Client: The target is a DUF2693 domain-containing protein from Cytophagales.

Target sequence: MNTVSTTAPSRADVVAFAWQIARAAKLPFGEASKKAWATRKLQGQMQQRAVSFFYRKGDGTERFAVGDMLAAPAPEKASGKPTNALVVRYYDTLAGGWRSFRADRLIVA

Starting minibinder sequence: MKLEDFTAKSVEEKFEELVEEQAEKLGKGVSKEEAKDRVYDLLEEYSGGPEELDRRIDEVEKKLKGPPTPENIIKIGMILTLEIVEEALKKEQ

This is the structural model for those sequences.
Amino acid sequence: MNTVSTTAPSRADVVAFAWQIARAAKLPFGEASKKAWATRKLQGQMQQRAVSFFYRKGDGTERFAVGDMLAAPAPEKASGKPTNALVVRYYDTLAGGWRSFRADRLIVA
Amino acid sequence: MKLEDFTAKSVEEKFEELVEEQAEKLGKGVSKEEAKDRVYDLLEEYSGGPEELDRRIDEVEKKLKGPPTPENIIKIGMILTLEIVEEALKKEQ
């Protein structure tokens, strides 16, 4: 059965992203690979529906989030360019606003 | 050892050992962290870009012969990364 959809992550992008995660977060590349795949999959899923997930904040505490890019009232107006490739921005329906998490801090079950 | 016999953990262990050993050799007196960072520079340099990475992923996928599960997709990426590191280090030597 074909599992490919328009929201499926690019395999090349995931591999390159894994290298960035391993390097920047100083993770073993296997763990970084899991984080990369999970992050890109989550980003694609949020383009189509609300998705529940957990991530660790910078202070070490856990956050439960529901992300849905379709729910955003308008695209996020960033004040500047992203400075860290690991930062993922998403519309958080529980917060009613834009939030971000680092890919290396995504909690993968 | 055949590709299908690898677990993600065993590929990870081999990669980390290879990266550490080759990074020290490549770095010639720099710290292990600096040498590892250089290995990631080489990975990006020798990847050939997104189109080449896709072609190489297809090659590894043919060898793995498995369903497109998250575990197998991760294995493909890890095996590919190991191959690129080995090629880069040989060309730098």

Consultant: Every structure and outcome here comes from computed predictions rather than measurements.

Client: Is Glu17Lys in the binder likely to hurt the interaction with the target?

Consultant: No, the predicted interaction stays about the same. Position 17, on the binder's first helix, makes no lasting contact with the target as either glutamate or lysine, which probably explains why reversing its charge matters so little. The starting design stays.

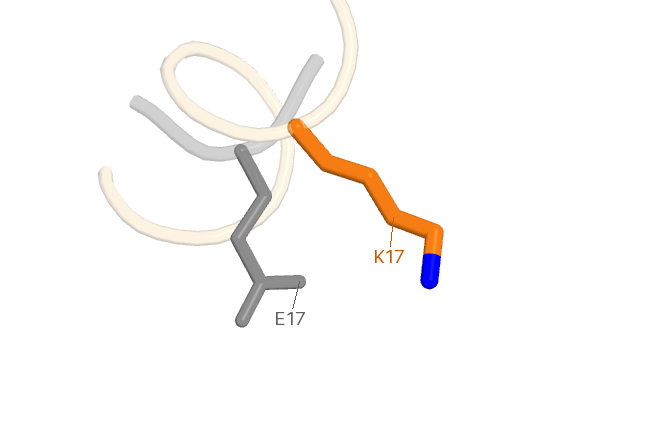
Glu17Lys, with the old side chain gray and the new one orange; target residues, blue in close-ups, are too distant to appear here. Throughout, dashed lines are the polar contacts of just the one model drawn; the text follows the consensus of the predictions, so the two can differ.

Client: Does Asp37Glu reduce binding to the target?

Consultant: No, it increases predicted binding. Asp37, on the binder's second helix, forms a salt bridge with target Arg23. Glutamate keeps the bridge and also rests against the arginine, plausibly because its extra methylene gives it more reach. This mutant becomes the best design so far.

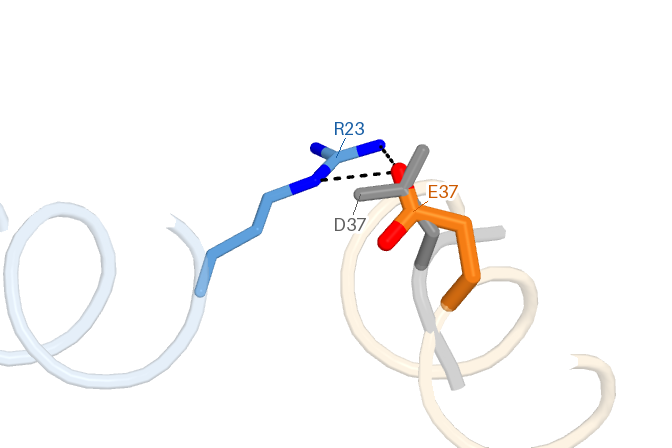
Asp37Glu beside target Arg23.

Client: Is complex formation favoured or disfavoured by Glu12Asp?

Consultant: Disfavoured, in the prediction. Glu12, on the first helix, lies against target Pro28 and hydrogen-bonds to the backbone of target Gly30. The shorter aspartate still meets Pro28 but bonds to the backbone of target Phe29 instead, while binder Asp54 loses its hydrogen bond to the backbone of target Ala12. With charge unchanged, length seems to matter, and Glu12 stays.

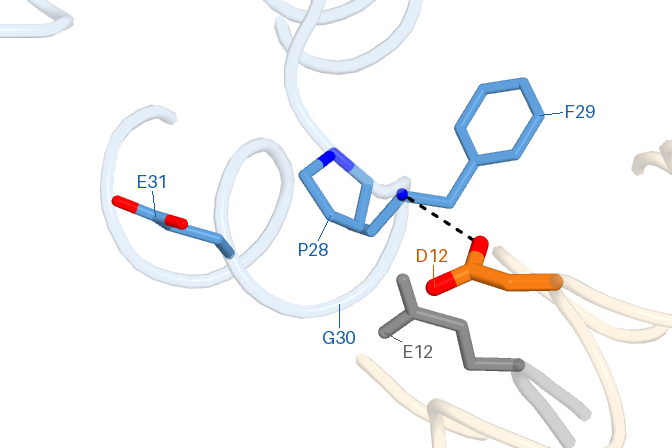
Glu12Asp with target Pro28, Phe29, Gly30 and Glu31.

Client: Sort Leu53Glu into one of three bins: stronger binder, weaker binder, or no change.

Consultant: Weaker binder, by a large predicted margin. Leu53, on the third helix, sits against target Ala12 and Trp19. Glutamate reaches the same residues, but placing a charge on that nonpolar surface probably carries a heavy cost in lost hydration. Binder Phe15 also loses contact with target Phe29. Leucine is retained.

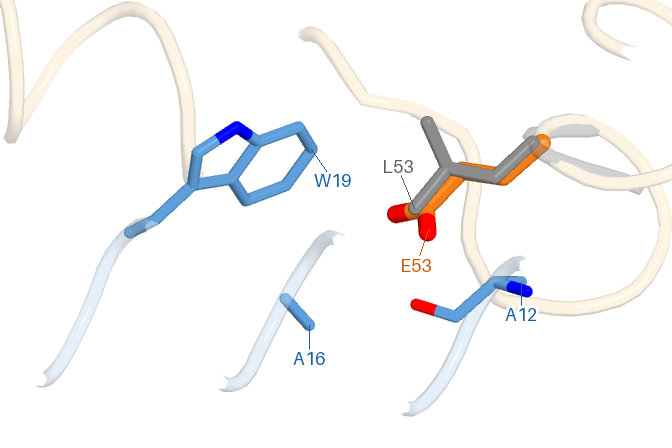
Leu53Glu with target Ala12, Ala16 and Trp19.

Client: Say whether Tyr40Asn raises binding.

Consultant: It doesn't; it lowers predicted binding. Tyr40, on the second helix, spreads across target Trp19, Ala22 and Arg23, whereas asparagine reaches only Arg23. Elsewhere, binder Ile73 gains target Arg11 and Val15, but binder Met78 and Thr81 lose their packing against target Gly30 and Trp19, respectively. A small amide apparently cannot replace the broad ring, so tyrosine stays.

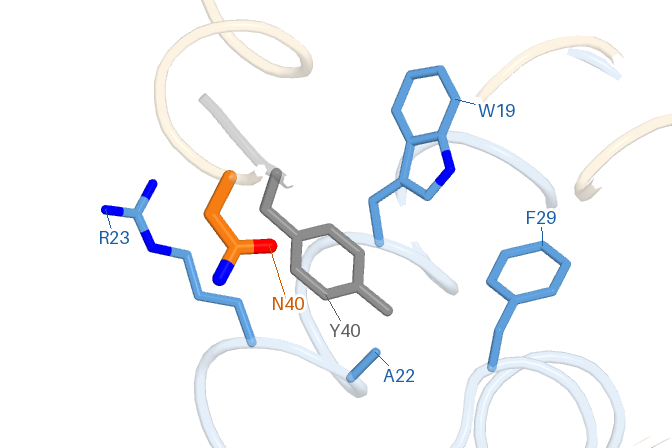
Tyr40Asn with target Trp19, Ala22, Arg23 and Phe29.

Client: Is Glu37Lys likely to hurt the interaction?

Consultant: Yes, it is predicted to hurt it. The salt bridge and close contact between binder Glu37 and target Arg23 give way to a lysine that only grazes the arginine. Repulsion between the positive charges is a reasonable explanation. Glu37 is kept.

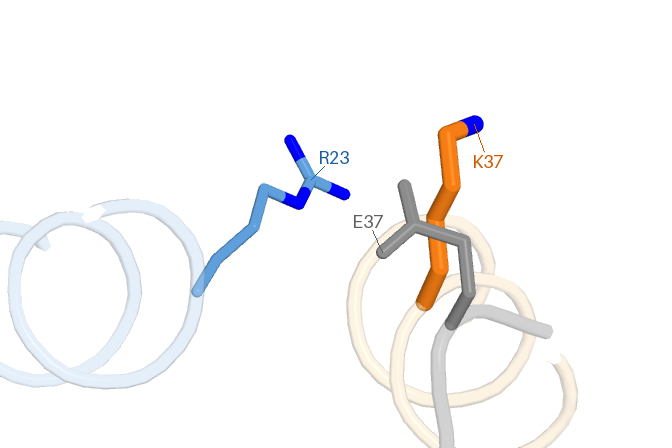
Glu37Lys beside target Arg23.

Client: Does Pro50Phe reduce binding?

Consultant: Yes, it reduces modelled binding. Pro50, in the loop between the binder's second and third helices, only brushes target Ala12. Phenylalanine settles against target Ala12 and Ala16, so the design fares worse despite added contact. The loop may accommodate a bulky ring poorly, and the change is dropped.

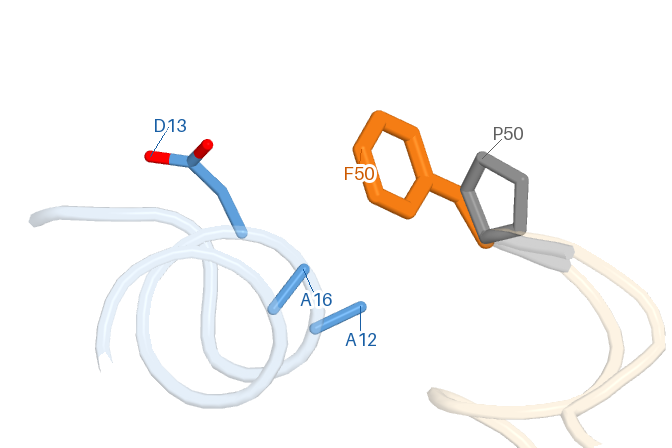
Pro50Phe with target Ala12, Asp13 and Ala16.

Client: Is complex formation favoured or disfavoured by Pro50Ser?

Consultant: Favoured, according to the prediction. Serine has as little contact with target Ala12 as proline does, but the backbone of neighbouring binder Gly49 gains a hydrogen bond to target Asp13. Binder Ser47 moves from target Trp19 to Ala16, and binder Val11 meets target Phe29, while binder Glu12 and Tyr40 let go of target Pro28 and Ala22, respectively. Replacing the rigid proline with a small polar residue may let the loop settle better. The best design so far now carries Asp37Glu/Pro50Ser.

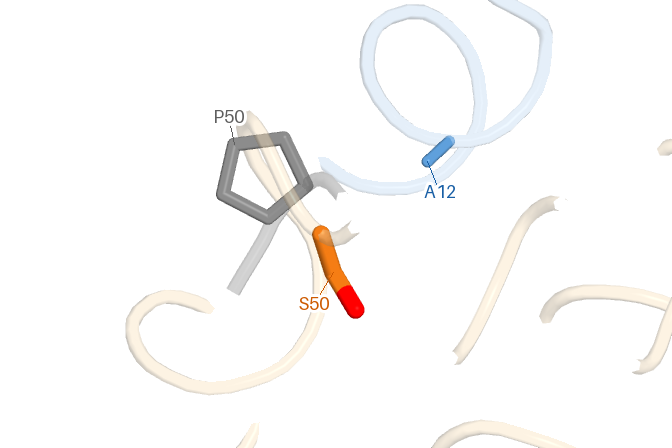
Pro50Ser beside target Ala12.

Client: Which bin does Leu53Met belong in: stronger binder, weaker binder, or no change?

Consultant: Weaker binder, as modelled. In the current design, Leu53 lies against target Ala12 and Val15, and methionine keeps only Ala12. The binder's Gly49 hydrogen bond disappears, as does the packing of binder Asp54 against target Ala12. Leucine stays; its branched shape seems to matter along with its nonpolar character.

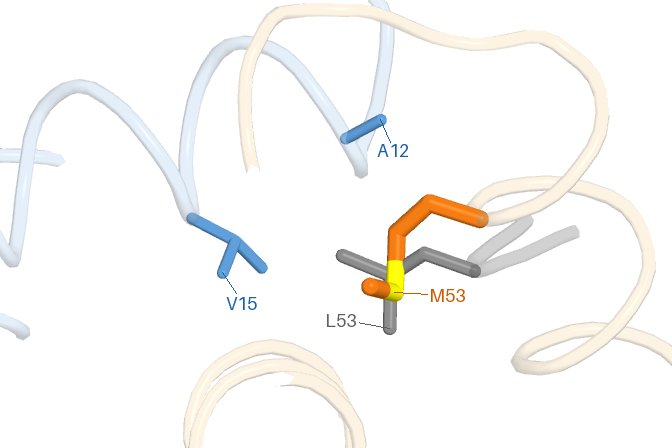
Leu53Met with target Ala12 and Val15.

Client: Say whether Asp41Tyr raises binding.

Consultant: It doesn't; predicted binding is essentially flat. Asp41, on the second helix, forms a salt bridge with target Arg23, while tyrosine finds no consistent partner. Binder Tyr40 regains target Ala22. The bridge may be dispensable because binder Glu37 and Glu44 also pair with that arginine. The change is not carried forward.

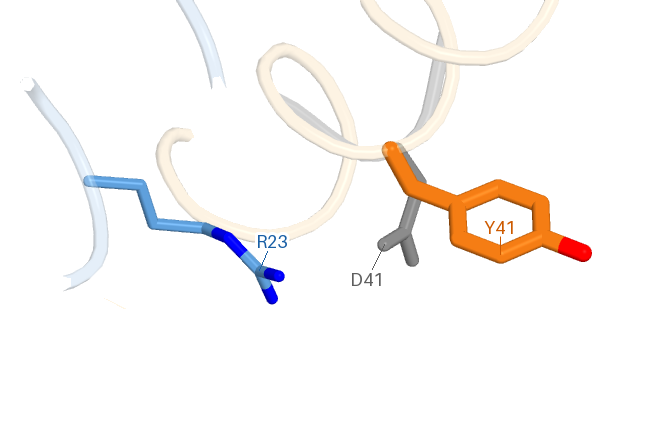
Asp41Tyr beside target Arg23.

Client: Is Ser50Leu likely to hurt the interaction?

Consultant: Yes, the computed interaction suffers. Leucine presses against target Ala12, which serine only skims, and the binder shifts position. Binder Val11 and Glu12 lose target Phe29, and binder Ser47 loses target Ala16, although contacts form with target Pro28, Ala22 and Arg23. As with phenylalanine, a large nonpolar group seems to suit this loop poorly. Serine stays.

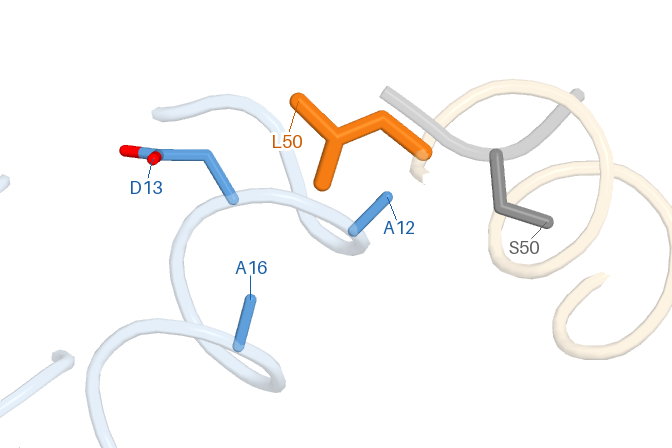
Ser50Leu with target Ala12, Asp13 and Ala16.

Client: Does Leu43Tyr reduce binding?

Consultant: Yes, it is expected to reduce it. Leu43, on the second helix, rests on target Trp19. Tyrosine keeps that contact and reaches target Ala16, hydrogen-bonding to its backbone. However, binder Ser47 loses that alanine and binder Gly49 loses its bond to target Asp13, suggesting that the ring unsettles the nearby loop. Leucine is kept.

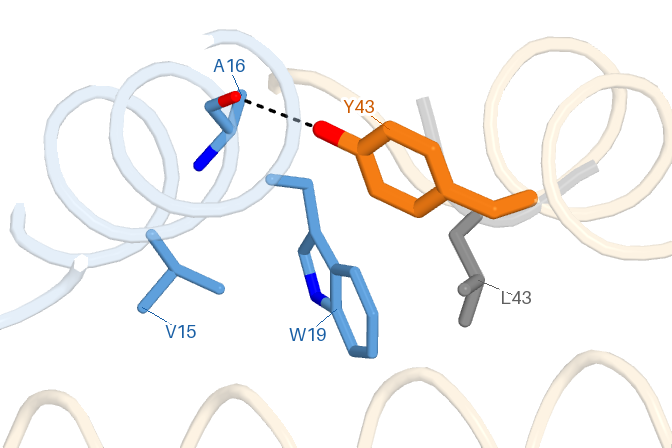
Leu43Tyr with target Val15, Ala16 and Trp19.

Client: Is complex formation favoured or disfavoured by Glu44Ile?

Consultant: Disfavoured, as computed. Glu44, on the second helix, lies along target Gln20 and forms a salt bridge with target Arg23. Isoleucine makes only glancing contact with target Trp19 and Arg23. Among other rearrangements, binder Val11 and Phe15 lose target Phe29. A short, branched hydrocarbon probably lacks both the reach and the charge this site needs, so Glu44 stays.

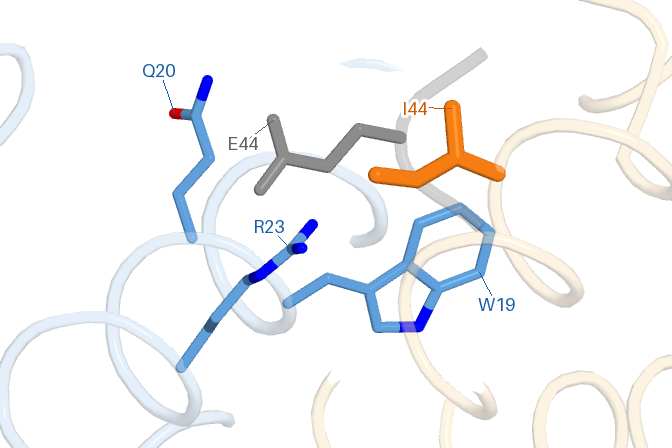
Glu44Ile with target Trp19, Gln20 and Arg23.

Client: Sort Glu37Ser: stronger binder, weaker binder, or no change.

Consultant: No appreciable change is predicted. Serine replaces the salt bridge to target Arg23 with hydrogen bonding, partly through the binder's backbone, which may compensate for the missing charge. The best design so far keeps Glu37.

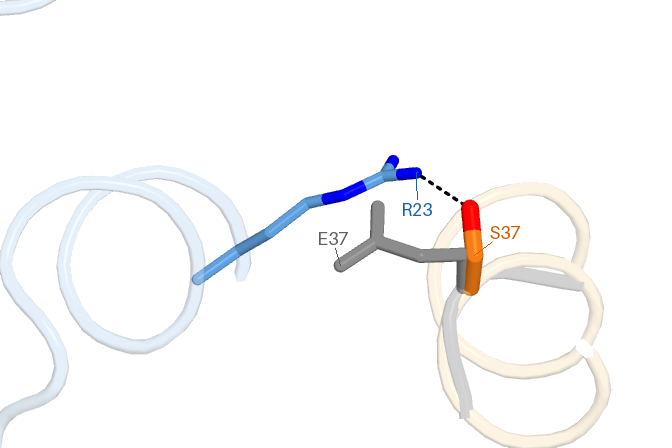
Glu37Ser beside target Arg23.

Client: Say whether Glu71Ala raises binding.

Consultant: It doesn't; it lowers predicted binding sharply. Glu71, on the fourth helix, leans against target Lys34, whereas alanine has no stable contact. The binder shifts, with its Val11, Ser47 and Gly49 losing target Phe29, Ala16 and Asp13, respectively, despite new contacts along its second helix. Glu71 may help hold the binder's orientation, though no salt bridge with the lysine is modelled. It is retained.

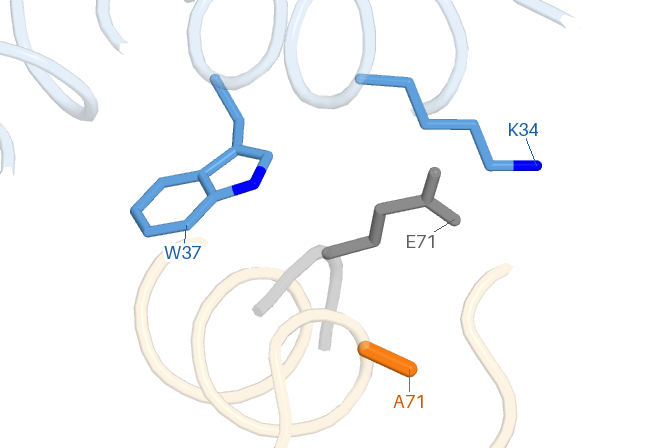
Glu71Ala with target Lys34 and Trp37.

Client: Is Glu37Leu likely to hurt the interaction?

Consultant: No, the modelled interaction stays much the same. Leucine hardly reaches target Arg23, while binder Glu71 gains contact with target Trp37. Together with the serine result, this suggests that the current design can spare the salt bridge at position 37. With no clear improvement, Glu37 remains.

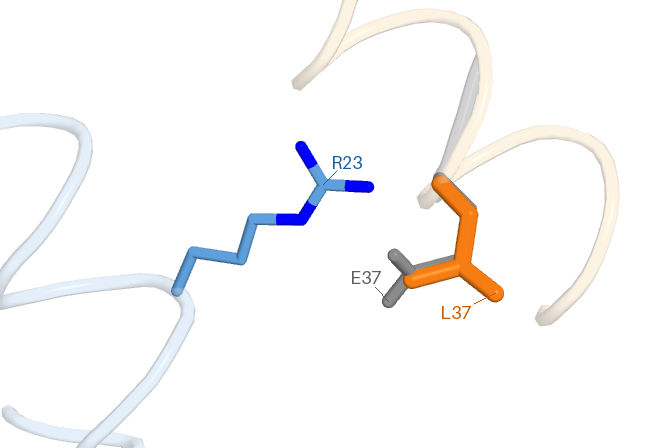
Glu37Leu beside target Arg23.

Client: Does Leu43Phe reduce binding?

Consultant: Yes, predicted binding falls. Phenylalanine meets target Trp19 as leucine does, but binder Ser47 and Gly49 again lose target Ala16 and Asp13. Tyrosine brings the same losses, which points to the ring's bulk rather than the hydroxyl. Leu43 stays.

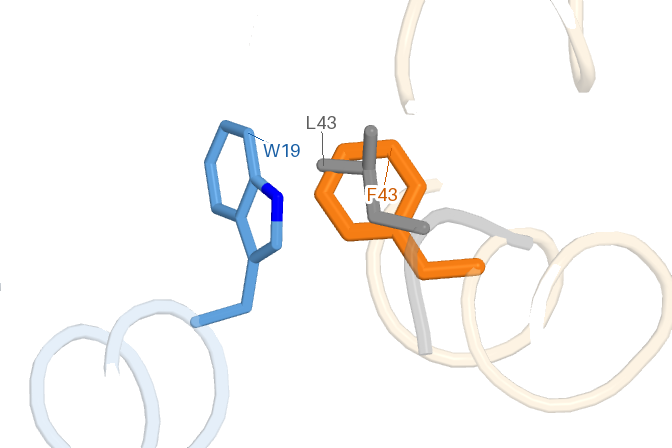
Leu43Phe beside target Trp19.

Client: Is complex formation favoured or disfavoured by Glu44Asp?

Consultant: Strongly disfavoured, in the prediction. Aspartate preserves the salt bridge with target Arg23 but loses target Gln20, and the binder sits differently. Its second helix gains contacts with target Trp19, Ala22 and Arg23, while its Glu12, Ser47 and Gly49 lose target Phe29, Ala16 and Asp13. Keeping the bridge with a shorter side chain may pull the binder out of place. Glutamate is kept.

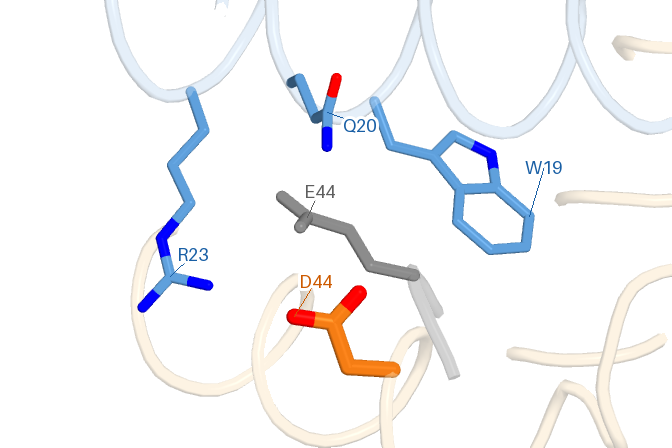
Glu44Asp with target Trp19, Gln20 and Arg23.

Client: Where does Gly77Met fall: stronger binder, weaker binder, or no change?

Consultant: A much weaker binder is predicted. Gly77, on the fourth helix, scarcely meets target Val15, while methionine pushes against target Val14, Val15 and Ser33. The binder moves, gaining contacts with target Pro28 and Trp37, but its Glu12, Gly49 and Leu53 lose target Phe29, Asp13 and Val15. The long side chain probably acts as a wedge where glycine allows a close approach. The change is dropped.

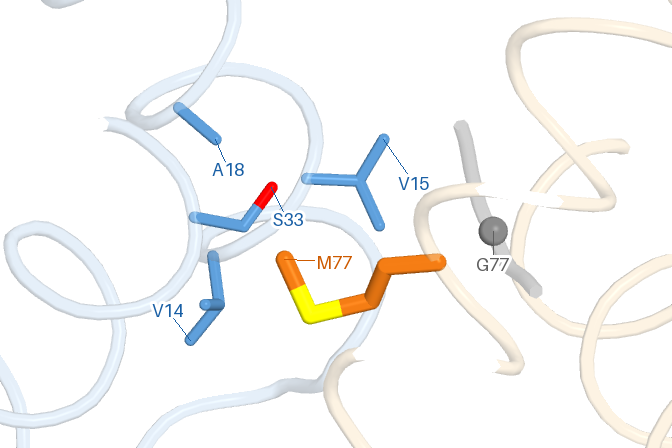
Gly77Met with target Val14, Val15, Ala18 and Ser33.

Client: Which design is best overall?

Consultant: The Asp37Glu/Pro50Ser mutant. It is predicted to bind far better than the starting design, and its interface is modelled with confidence.

Final sequence: MKLEDFTAKSVEEKFEELVEEQAEKLGKGVSKEEAKERVYDLLEEYSGGSEELDRRIDEVEKKLKGPPTPENIIKIGMILTLEIVEEALKKEQ

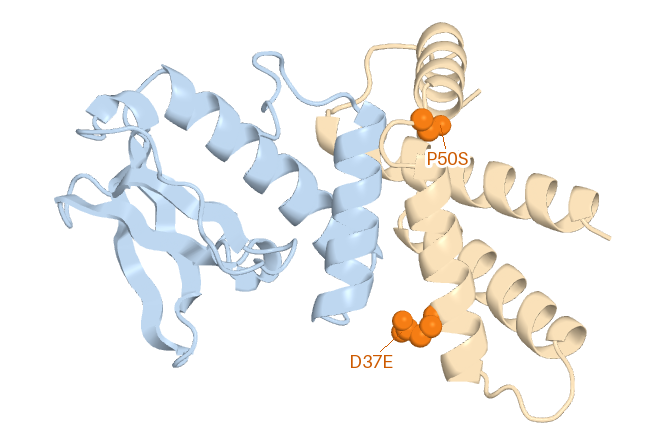
The final complex, with the target pale blue, the binder pale orange and the Asp37Glu/Pro50Ser side chains as orange spheres.

Client: What does this target want from a binder?

Consultant: The predictions favour a fitted nonpolar surface bordered by acidic side chains. Binder Tyr40, Leu43 and Leu53 cover target Trp19, Phe29, Ala12 and Val15, with a broad ring preferred at 40 and leucine at the other two. Binder Val11, Phe15, Ile74, Met78 and Leu82 extend that surface, although no mutant tests them.

Around it, the predictions favour glutamate at binder position 44, facing target Gln20 and Arg23, at 71, facing target Lys34, and at 12, beside target Phe29. Glutamate also beats aspartate at 37, though serine and leucine do about as well once Ser50 is present. Binder Asp58 and Glu61 pair with target Arg11, but their contribution is untested. Small residues are preferred at binder positions 50 and 77: serine, which accompanies the loop's backbone bond to target Asp13, and glycine, which appears to leave room for the target.

The changes to avoid in the binder, by these predictions, are shortening Glu12 or Glu44, making position 44 nonpolar, trimming Tyr40 or Glu71, placing lysine at 37, replacing Leu53 with glutamate or methionine, and adding bulk at 43, 50 or 77. A larger side chain can touch more of the target and still leave the whole binder with a poorer predicted fit.